# Minibinder designs against a DUF357 domain-containing protein

The target is a DUF357 domain-containing protein from the DPANN group.

Target sequence: MYSKNNTEIELESQTIKWLKKAKKKLEEHKNKKNQKKFIIKNADCYIKDTYYFLEQNDYIRGFESIIWAWALLEIGE

Starting binder sequence: NEEARRRRRERLRELVRLLSPEIFEKLAKVIAKLGAEIVPDDKKFYKVLLKDYVEQLEDAEDEEDDSPENEAEIKRLKILIKAVENILKKNQ

Predicted structure:
């Protein structure tokens, strides 16, 4: 109904950008010989939550969810 | 919204079971730093997150649950809150 404010526009844009990055990094983790299953499982859950929050127009929790996914993947390297 | 609170709490409790306090603190710092580098109005983002984490802490403290799992959740929430508060103070 009403349009997004400037913060929501930027958060949505960044969330979509980092979704692409996180999905690629997740696939890289899946292809490692000594993959860490709990990192993969939990990062995937946060990626799914990102989509959930975007569908609900909750761009703050959407962005939160994707930076949790990324941070897990970073920690798991 | 209630569904959002349940989803976020469920995710946190899973990580609480899997990660030591030391690794969790490292994760919390990465999350805080990354958010601050990316969002153009990071104060609004972090003020909402701080409110969310404080509400989750209050929920966990108000439950009649003295289990080690609940105590670990409280500890991790305090780590997250501190990390977010540090970002807000640094950017003041």
């Amino acid at each position: 109904m009403y349009s997004k404010n400037n913060t929501e526009i930027e958060l949505e844009s960044q969330t979509i950008k980092w979704l692409k990055k996180a999905k690629k990094k997740l696939e890289e983790h899946k292809n490692k010989k000594n993959q860490k299953k709990f990192i993969i499982k939990n990062a995937d859950c946060y990626i799914k939550d990102t989509y959930y929050f975007l569908e609900q127009n909750d761009y703050i929790r959407g962005f939160e969810s994707i930076i949790w996914a990324w941070a897990l993947l970073e920690i798991g390297e | 919204n209630e569904e959002a609170r349940r989803r976020r709490r469920e995710r946190l409790r899973e990580l609480v079971r899997l990660l030591s306090p030391e690794i969790f603190e490292k994760l919390a710092k990465v999350i805080a730093k990354l958010g601050a580098e990316i969002v153009p109005d990071d104060k609004k983002f972090y003020k909402v997150l701080l409110k969310d984490y404080v509400e989750q802490l209050e929920d966990a403290e108000d439950e009649e649950d003295d289990s080690p799992e609940n105590e670990a959740e409280i500890k991790r929430l305090k780590i997250l809150i501190k990390a977010v508060e540090n970002i807000l103070k640094k950017n003041q």

All structures and binding outcomes below are computed predictions, not measurements.

Design 1. K26Y+V48I changes binder Lys26 in helix 2, which touches target Ile75, and binder Val48 in helix 3, which touches target Ile60. The pair probably leaves the binder holding the target far less tightly than the starting design, which remains the baseline. No reliable complex is obtained. The added bulk may crowd the interface, but neither edit can be singled out.

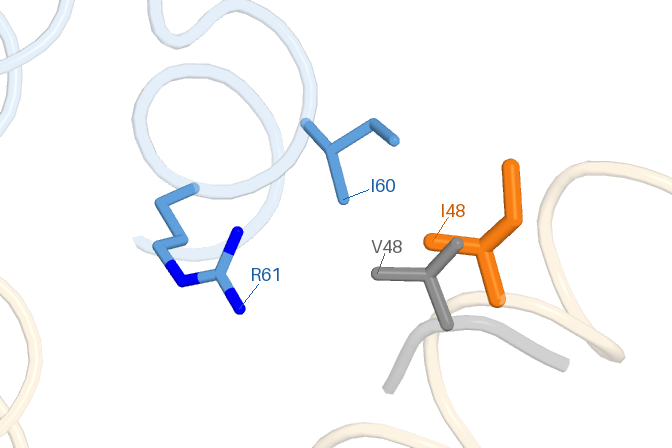
V48I near target Ile60 and Arg61, with the old side chain gray, the new one orange and target residues blue, as in all close-ups. Throughout, dashed lines are the polar contacts of just the one model drawn; the discussion ignores those that don't recur across predictions.

Design 2. A4L+I38L replaces binder Ala4 (helix 1), against target Phe53, and binder Ile38 (helix 2), against target Gln14, Trp18 and Phe63. The predicted effect on binding is detrimental, and the baseline stays. Leu4 additionally reaches target Tyr52, but Leu38 loses target Gln14, and binder Lys26 leaves target Ile75. These losses may outweigh the gain.

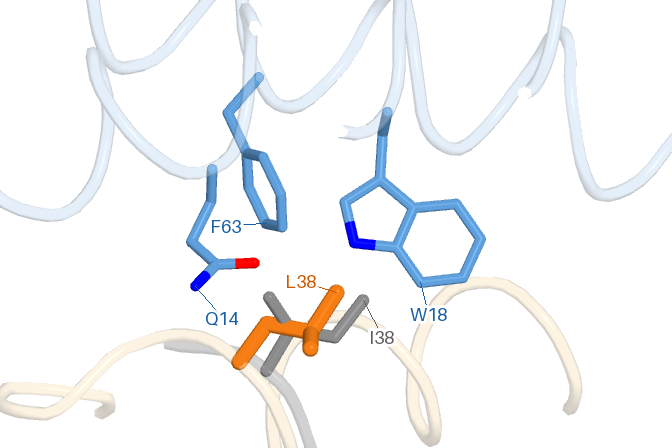
I38L with target Gln14, Trp18 and Phe63.

Design 3. R7P+R8F removes two arginines from binder helix 1. Arg7 pairs with target Asp49 and touches Tyr52, while Arg8 pairs with target Glu64 and lies against Phe53 and the like-charged Arg61. Predicted binding worsens sharply, and the edits are dropped. The binder cannot be placed with confidence. Neither replacement can form a salt bridge, and proline may also disrupt the helix.

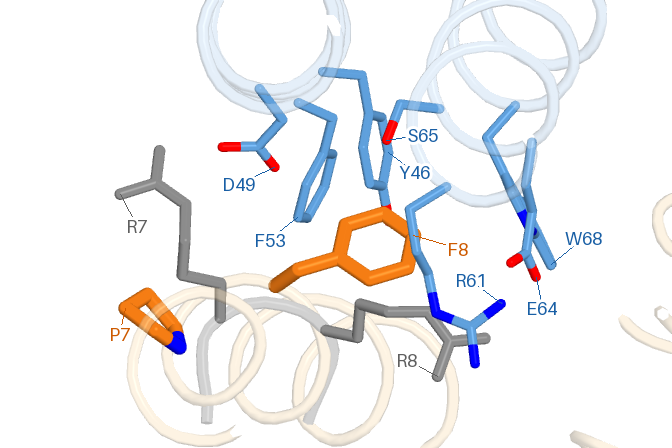
R7P and R8F with target Asp49, Phe53, Arg61, Glu64 and neighboring residues.

Design 4. K44Q+D52W alters binder helix 3, where Lys44 touches target Thr7 and Asp52 forms a salt bridge with target Arg61. The variant's computed affinity is far below that of the baseline, which is retained. Its position on the target is uncertain. Exchanging a small charge partner for a bulky ring is a plausible cause, though D52W is not tested alone.

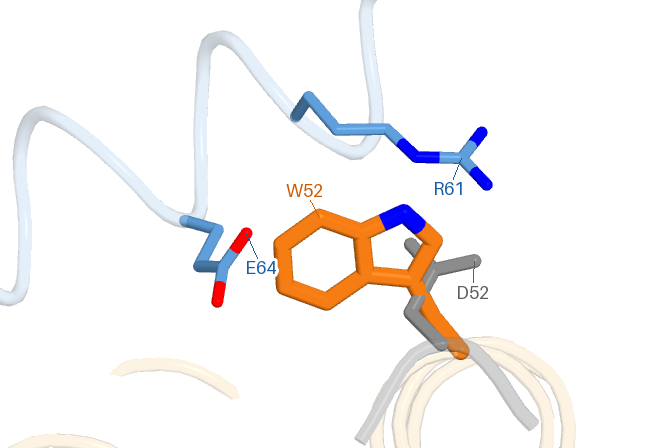
D52W, laid onto the earlier design's pose, with target Arg61 and Glu64.

Design 5. F45V shrinks binder Phe45 in helix 3, whose ring lies among target Ile60, Phe63, Glu64 and Ile67. Placed in the baseline, the edit is predicted to be strongly unfavorable and is not kept. Val45 retains target Ile60 and picks up Leu11, but loses Phe63, Glu64 and Ile67. Valine is probably too small to cover this largely hydrophobic patch.

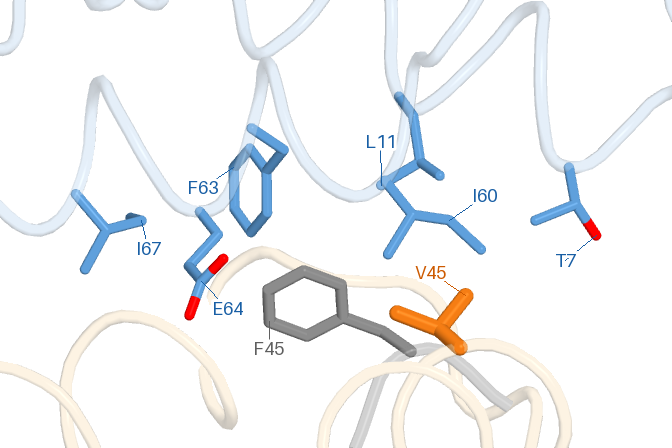
F45V with target Leu11, Ile60, Phe63, Glu64 and Ile67.

Design 6. A4M+I38T returns to binder Ala4, beside target Phe53, and binder Ile38, beside target Gln14, Trp18 and Phe63. The binder is predicted to hold the target more tightly, and this design becomes the baseline. Met4 spans target Asp49, Tyr52 and Phe53, while Thr38 keeps target Gln14 and Phe63 but gives up Trp18. Binder Arg7 releases target Asp49 and Tyr52. Binder Arg8 gains a salt bridge to target Asp49 and a hydrogen bond to Ser65, and it escapes the like charge of Arg61. This rearrangement may account for the gain, which cannot be assigned to either edit.

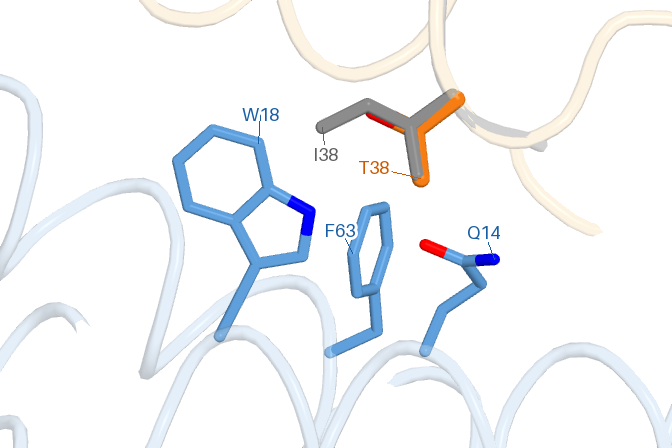
I38T with target Gln14, Trp18 and Phe63.

Design 7. L19Y enlarges binder Leu19, which rests on target Phe38 from the loop after helix 1. The modelled effect on binding is severely detrimental, so the baseline stands. Tyr19 leaves target Phe38 for Ile39 and Leu72. Binder Arg8 loses its bonds to target Asp49 and Ser65 and again approaches Arg61, suggesting that the larger ring displaces helix 1.

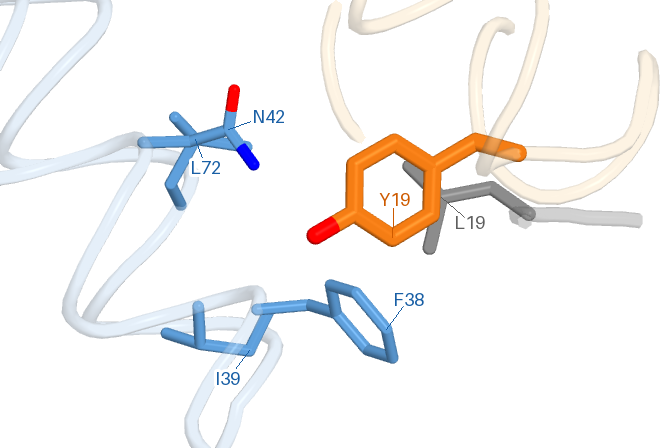
L19Y with target Phe38, Ile39, Asn42 and Leu72.

Design 8. L49K puts a positive charge at binder Leu49 in helix 3, which touches target Glu64. Predicted binding falls steeply, and leucine is retained. Lys49 still touches target Glu64 but forms no salt bridge. Binder Tyr53 no longer rests against that glutamate, although binder Asp42 gains a hydrogen bond to target Thr7. The likely cost is an unpaired charge in a site suited to a nonpolar side chain.

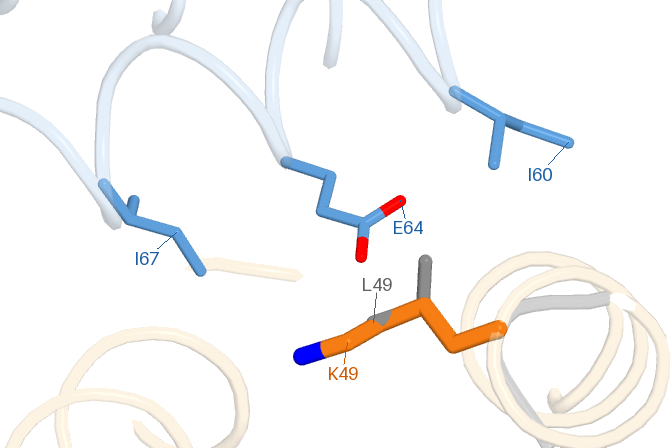
L49K with target Ile60, Glu64 and Ile67.

Design 9. V39F enlarges binder Val39, which meets target Leu11 and Phe63 from the loop after helix 2. The variant's predicted affinity is higher, and it becomes the baseline. Phe39 keeps those contacts and extends to target Glu10 and Gln14, while binder Asp42 hydrogen-bonds to target Thr7. That bond also appears in design 8, so fuller coverage by the aromatic ring is the likelier explanation.

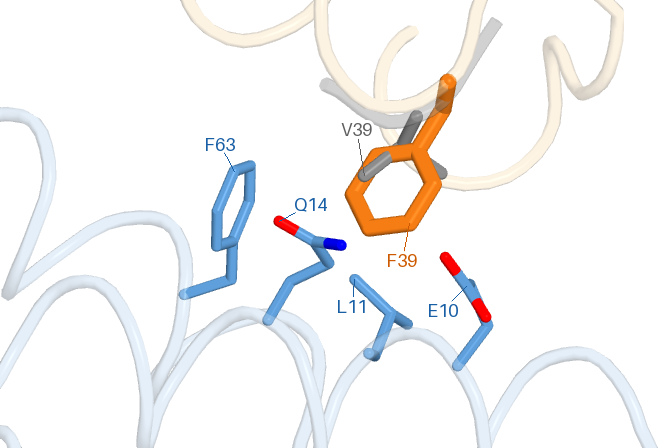
V39F with target Glu10, Leu11, Gln14 and Phe63.

Design 10. V30K+K44E changes binder Val30 (helix 2), against target Ala71, and binder Lys44, which now only grazes target Thr7. In the model the pair is favorable to binding, and both edits enter the baseline. Lys30 trades target Ala71 for Glu74 and Ile75, forming a salt bridge with Glu74, whereas Glu44 makes no lasting contact. Lysine plausibly suits this spot by offering both a hydrocarbon stem and a charged tip, though its contribution is not isolated.

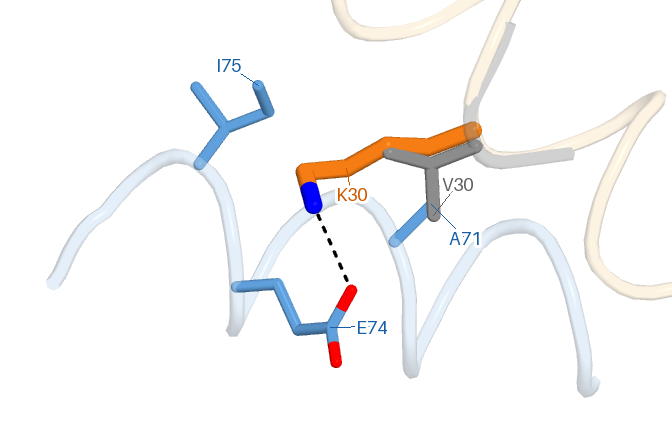
V30K with target Ala71, Glu74 and Ile75.

Design 11. L12M replaces binder Leu12 in helix 1, which only brushes target Trp68. The edit probably leaves the binder attached far less tightly and is discarded. Met12 settles against target Trp68, while binder Phe45 loses target Glu64 and Ile67. Leucine may support the binder's own fold better than flexible methionine does, but the contacts do not establish this.

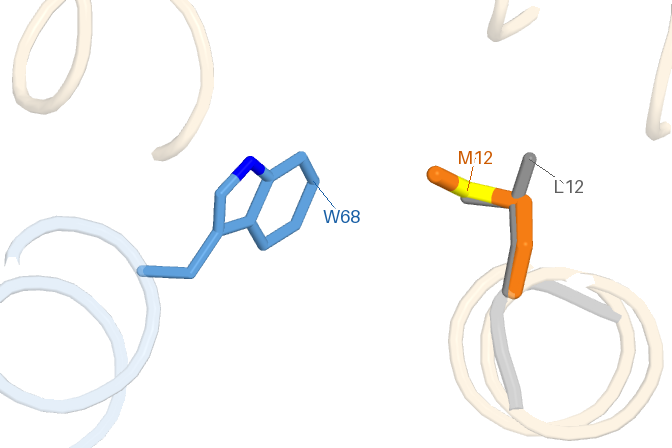
L12M with target Trp68.

Design 12. L12M+F45P changes binder Leu12, at the edge of target Trp68, and binder Phe45, on target Ile60, Phe63, Glu64 and Ile67. The computed effect is strongly detrimental, and the baseline is unchanged. Met12 makes no steady contact here, and Pro45 abandons the phenylalanine's patch for target Thr7 and Leu11. This agrees with a need for a large side chain at position 45, although L12M alone already carries a heavy predicted penalty.

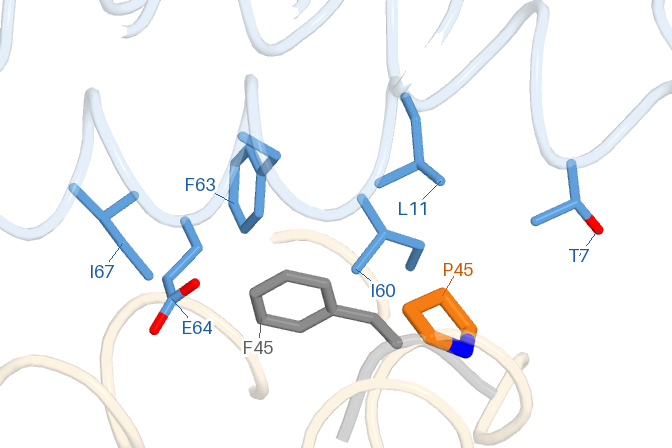
F45P with target Thr7, Leu11, Ile60, Phe63, Glu64 and Ile67.

Design 13. L12M+R17E edits binder helix 1 at Leu12, marginally touching target Trp68, and at Arg17, which has no persistent target contact. Predicted binding is much worse, and neither edit is kept. Met12 touches target Trp68, Glu17 stays unengaged, and the other contacts hold. The contacts do not explain the result, but L12M is common to designs 11 to 13.

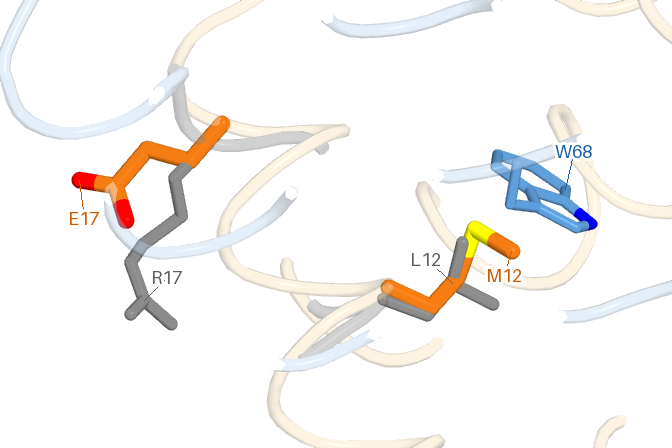
L12M and R17E with target Trp68.

Design 14. L15I+L19V replaces binder Leu15 (helix 1), against target Phe38, Asn42 and Leu72, and binder Leu19, against target Phe38. Modelled affinity is far lower than the baseline's, so both leucines stay. Ile15 exchanges target Phe38 for Tyr46, while Val19 keeps Phe38. As in design 7, binder Arg8 loses target Asp49 and Ser65 and nears Arg61. Even these conservative, beta-branched replacements may shift helix 1.

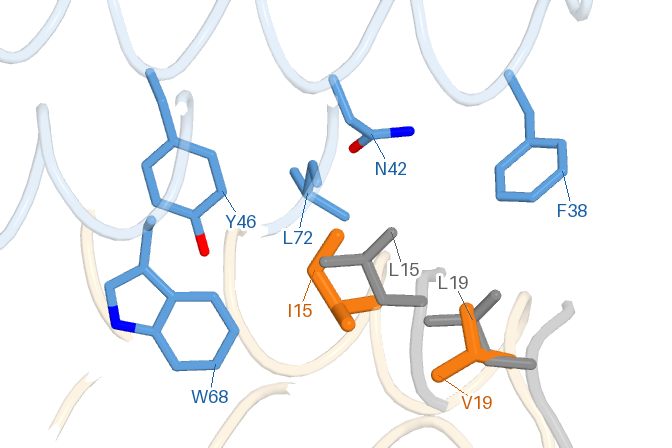
L15I and L19V with target Phe38, Asn42, Tyr46, Trp68 and Leu72.

Design 15. E14I+Y53G removes binder Glu14 (helix 1), salt-bridged to target Lys41, and binder Tyr53 (helix 3), hydrogen-bonded to target Glu64 and Trp68. The pair is predicted to be highly unfavorable and is not adopted. No dependable binding arrangement emerges. Neither new side chain can make the old polar bonds, and glycine may also weaken the helix.

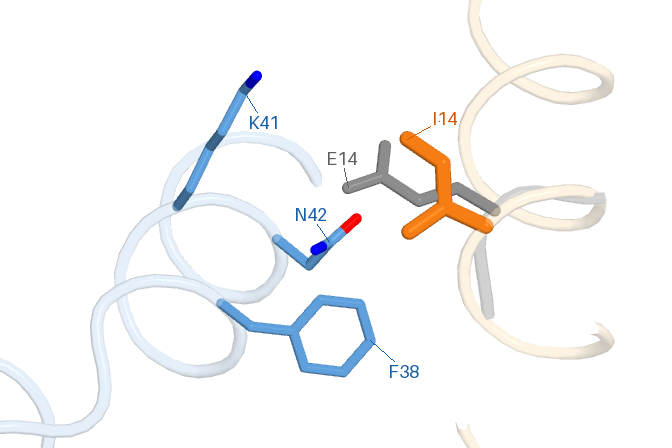
E14I with target Phe38, Lys41 and Asn42.

Design 16. L19D+I31K introduces charges at binder Leu19, on target Phe38, and binder Ile31 (helix 2), on target Ile67, Trp68 and Ala71. The binder is expected to hold the target much less tightly, and the baseline remains. The model finds no convincing complex. Burying charges against these nonpolar surfaces is probably costly, though the two effects cannot be separated.

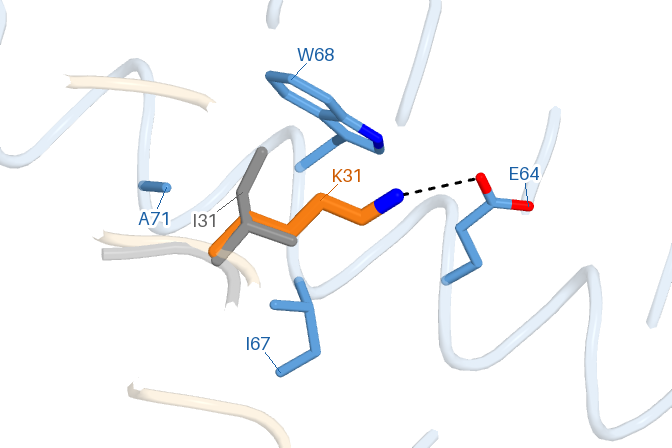
I31K with target Glu64, Ile67, Trp68 and Ala71.

The best overall is design 10, carrying A4M+V30K+I38T+V39F+K44E. It is predicted to bind far better than the starting design, and its interface is modelled with confidence.

Final binder sequence: NEEMRRRRRERLRELVRLLSPEIFEKLAKKIAKLGAETFPDDKEFYKVLLKDYVEQLEDAEDEEDDSPENEAEIKRLKILIKAVENILKKNQ

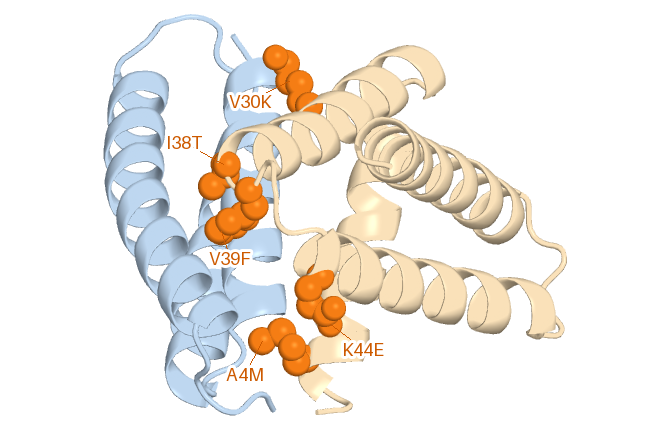
The final complex, with the target pale blue, the binder pale orange and side chains that differ from the start shown as orange spheres.

The predictions favor well-fitted hydrophobic side chains along the target's helices. The clearest cases are binder Phe45, over target Ile60, Phe63 and Ile67, and binder Phe39, near target Leu11 and Phe63. Binder Leu15 and Leu19 cover target Phe38, and binder Leu27 and Ile31 cover target Trp68 and Ala71. Leucine is also favored at binder positions 12 and 49, while Met4 and Thr38 are supported only as a pair.

Around this core, the favored designs offer complementary charges: binder Arg8 and Arg11 for target Asp49, Glu14 for target Lys41, Lys30 for target Glu74, and Asp52 for target Arg61. Binder Tyr53 adds hydrogen bonds to target Glu64 and Trp68. None of these polar roles is tested by a single edit. The predictions argue against shrinking binder Phe45, placing charges at nonpolar sites, putting proline or glycine in the contact helices, and reshaping the leucines in and just after helix 1.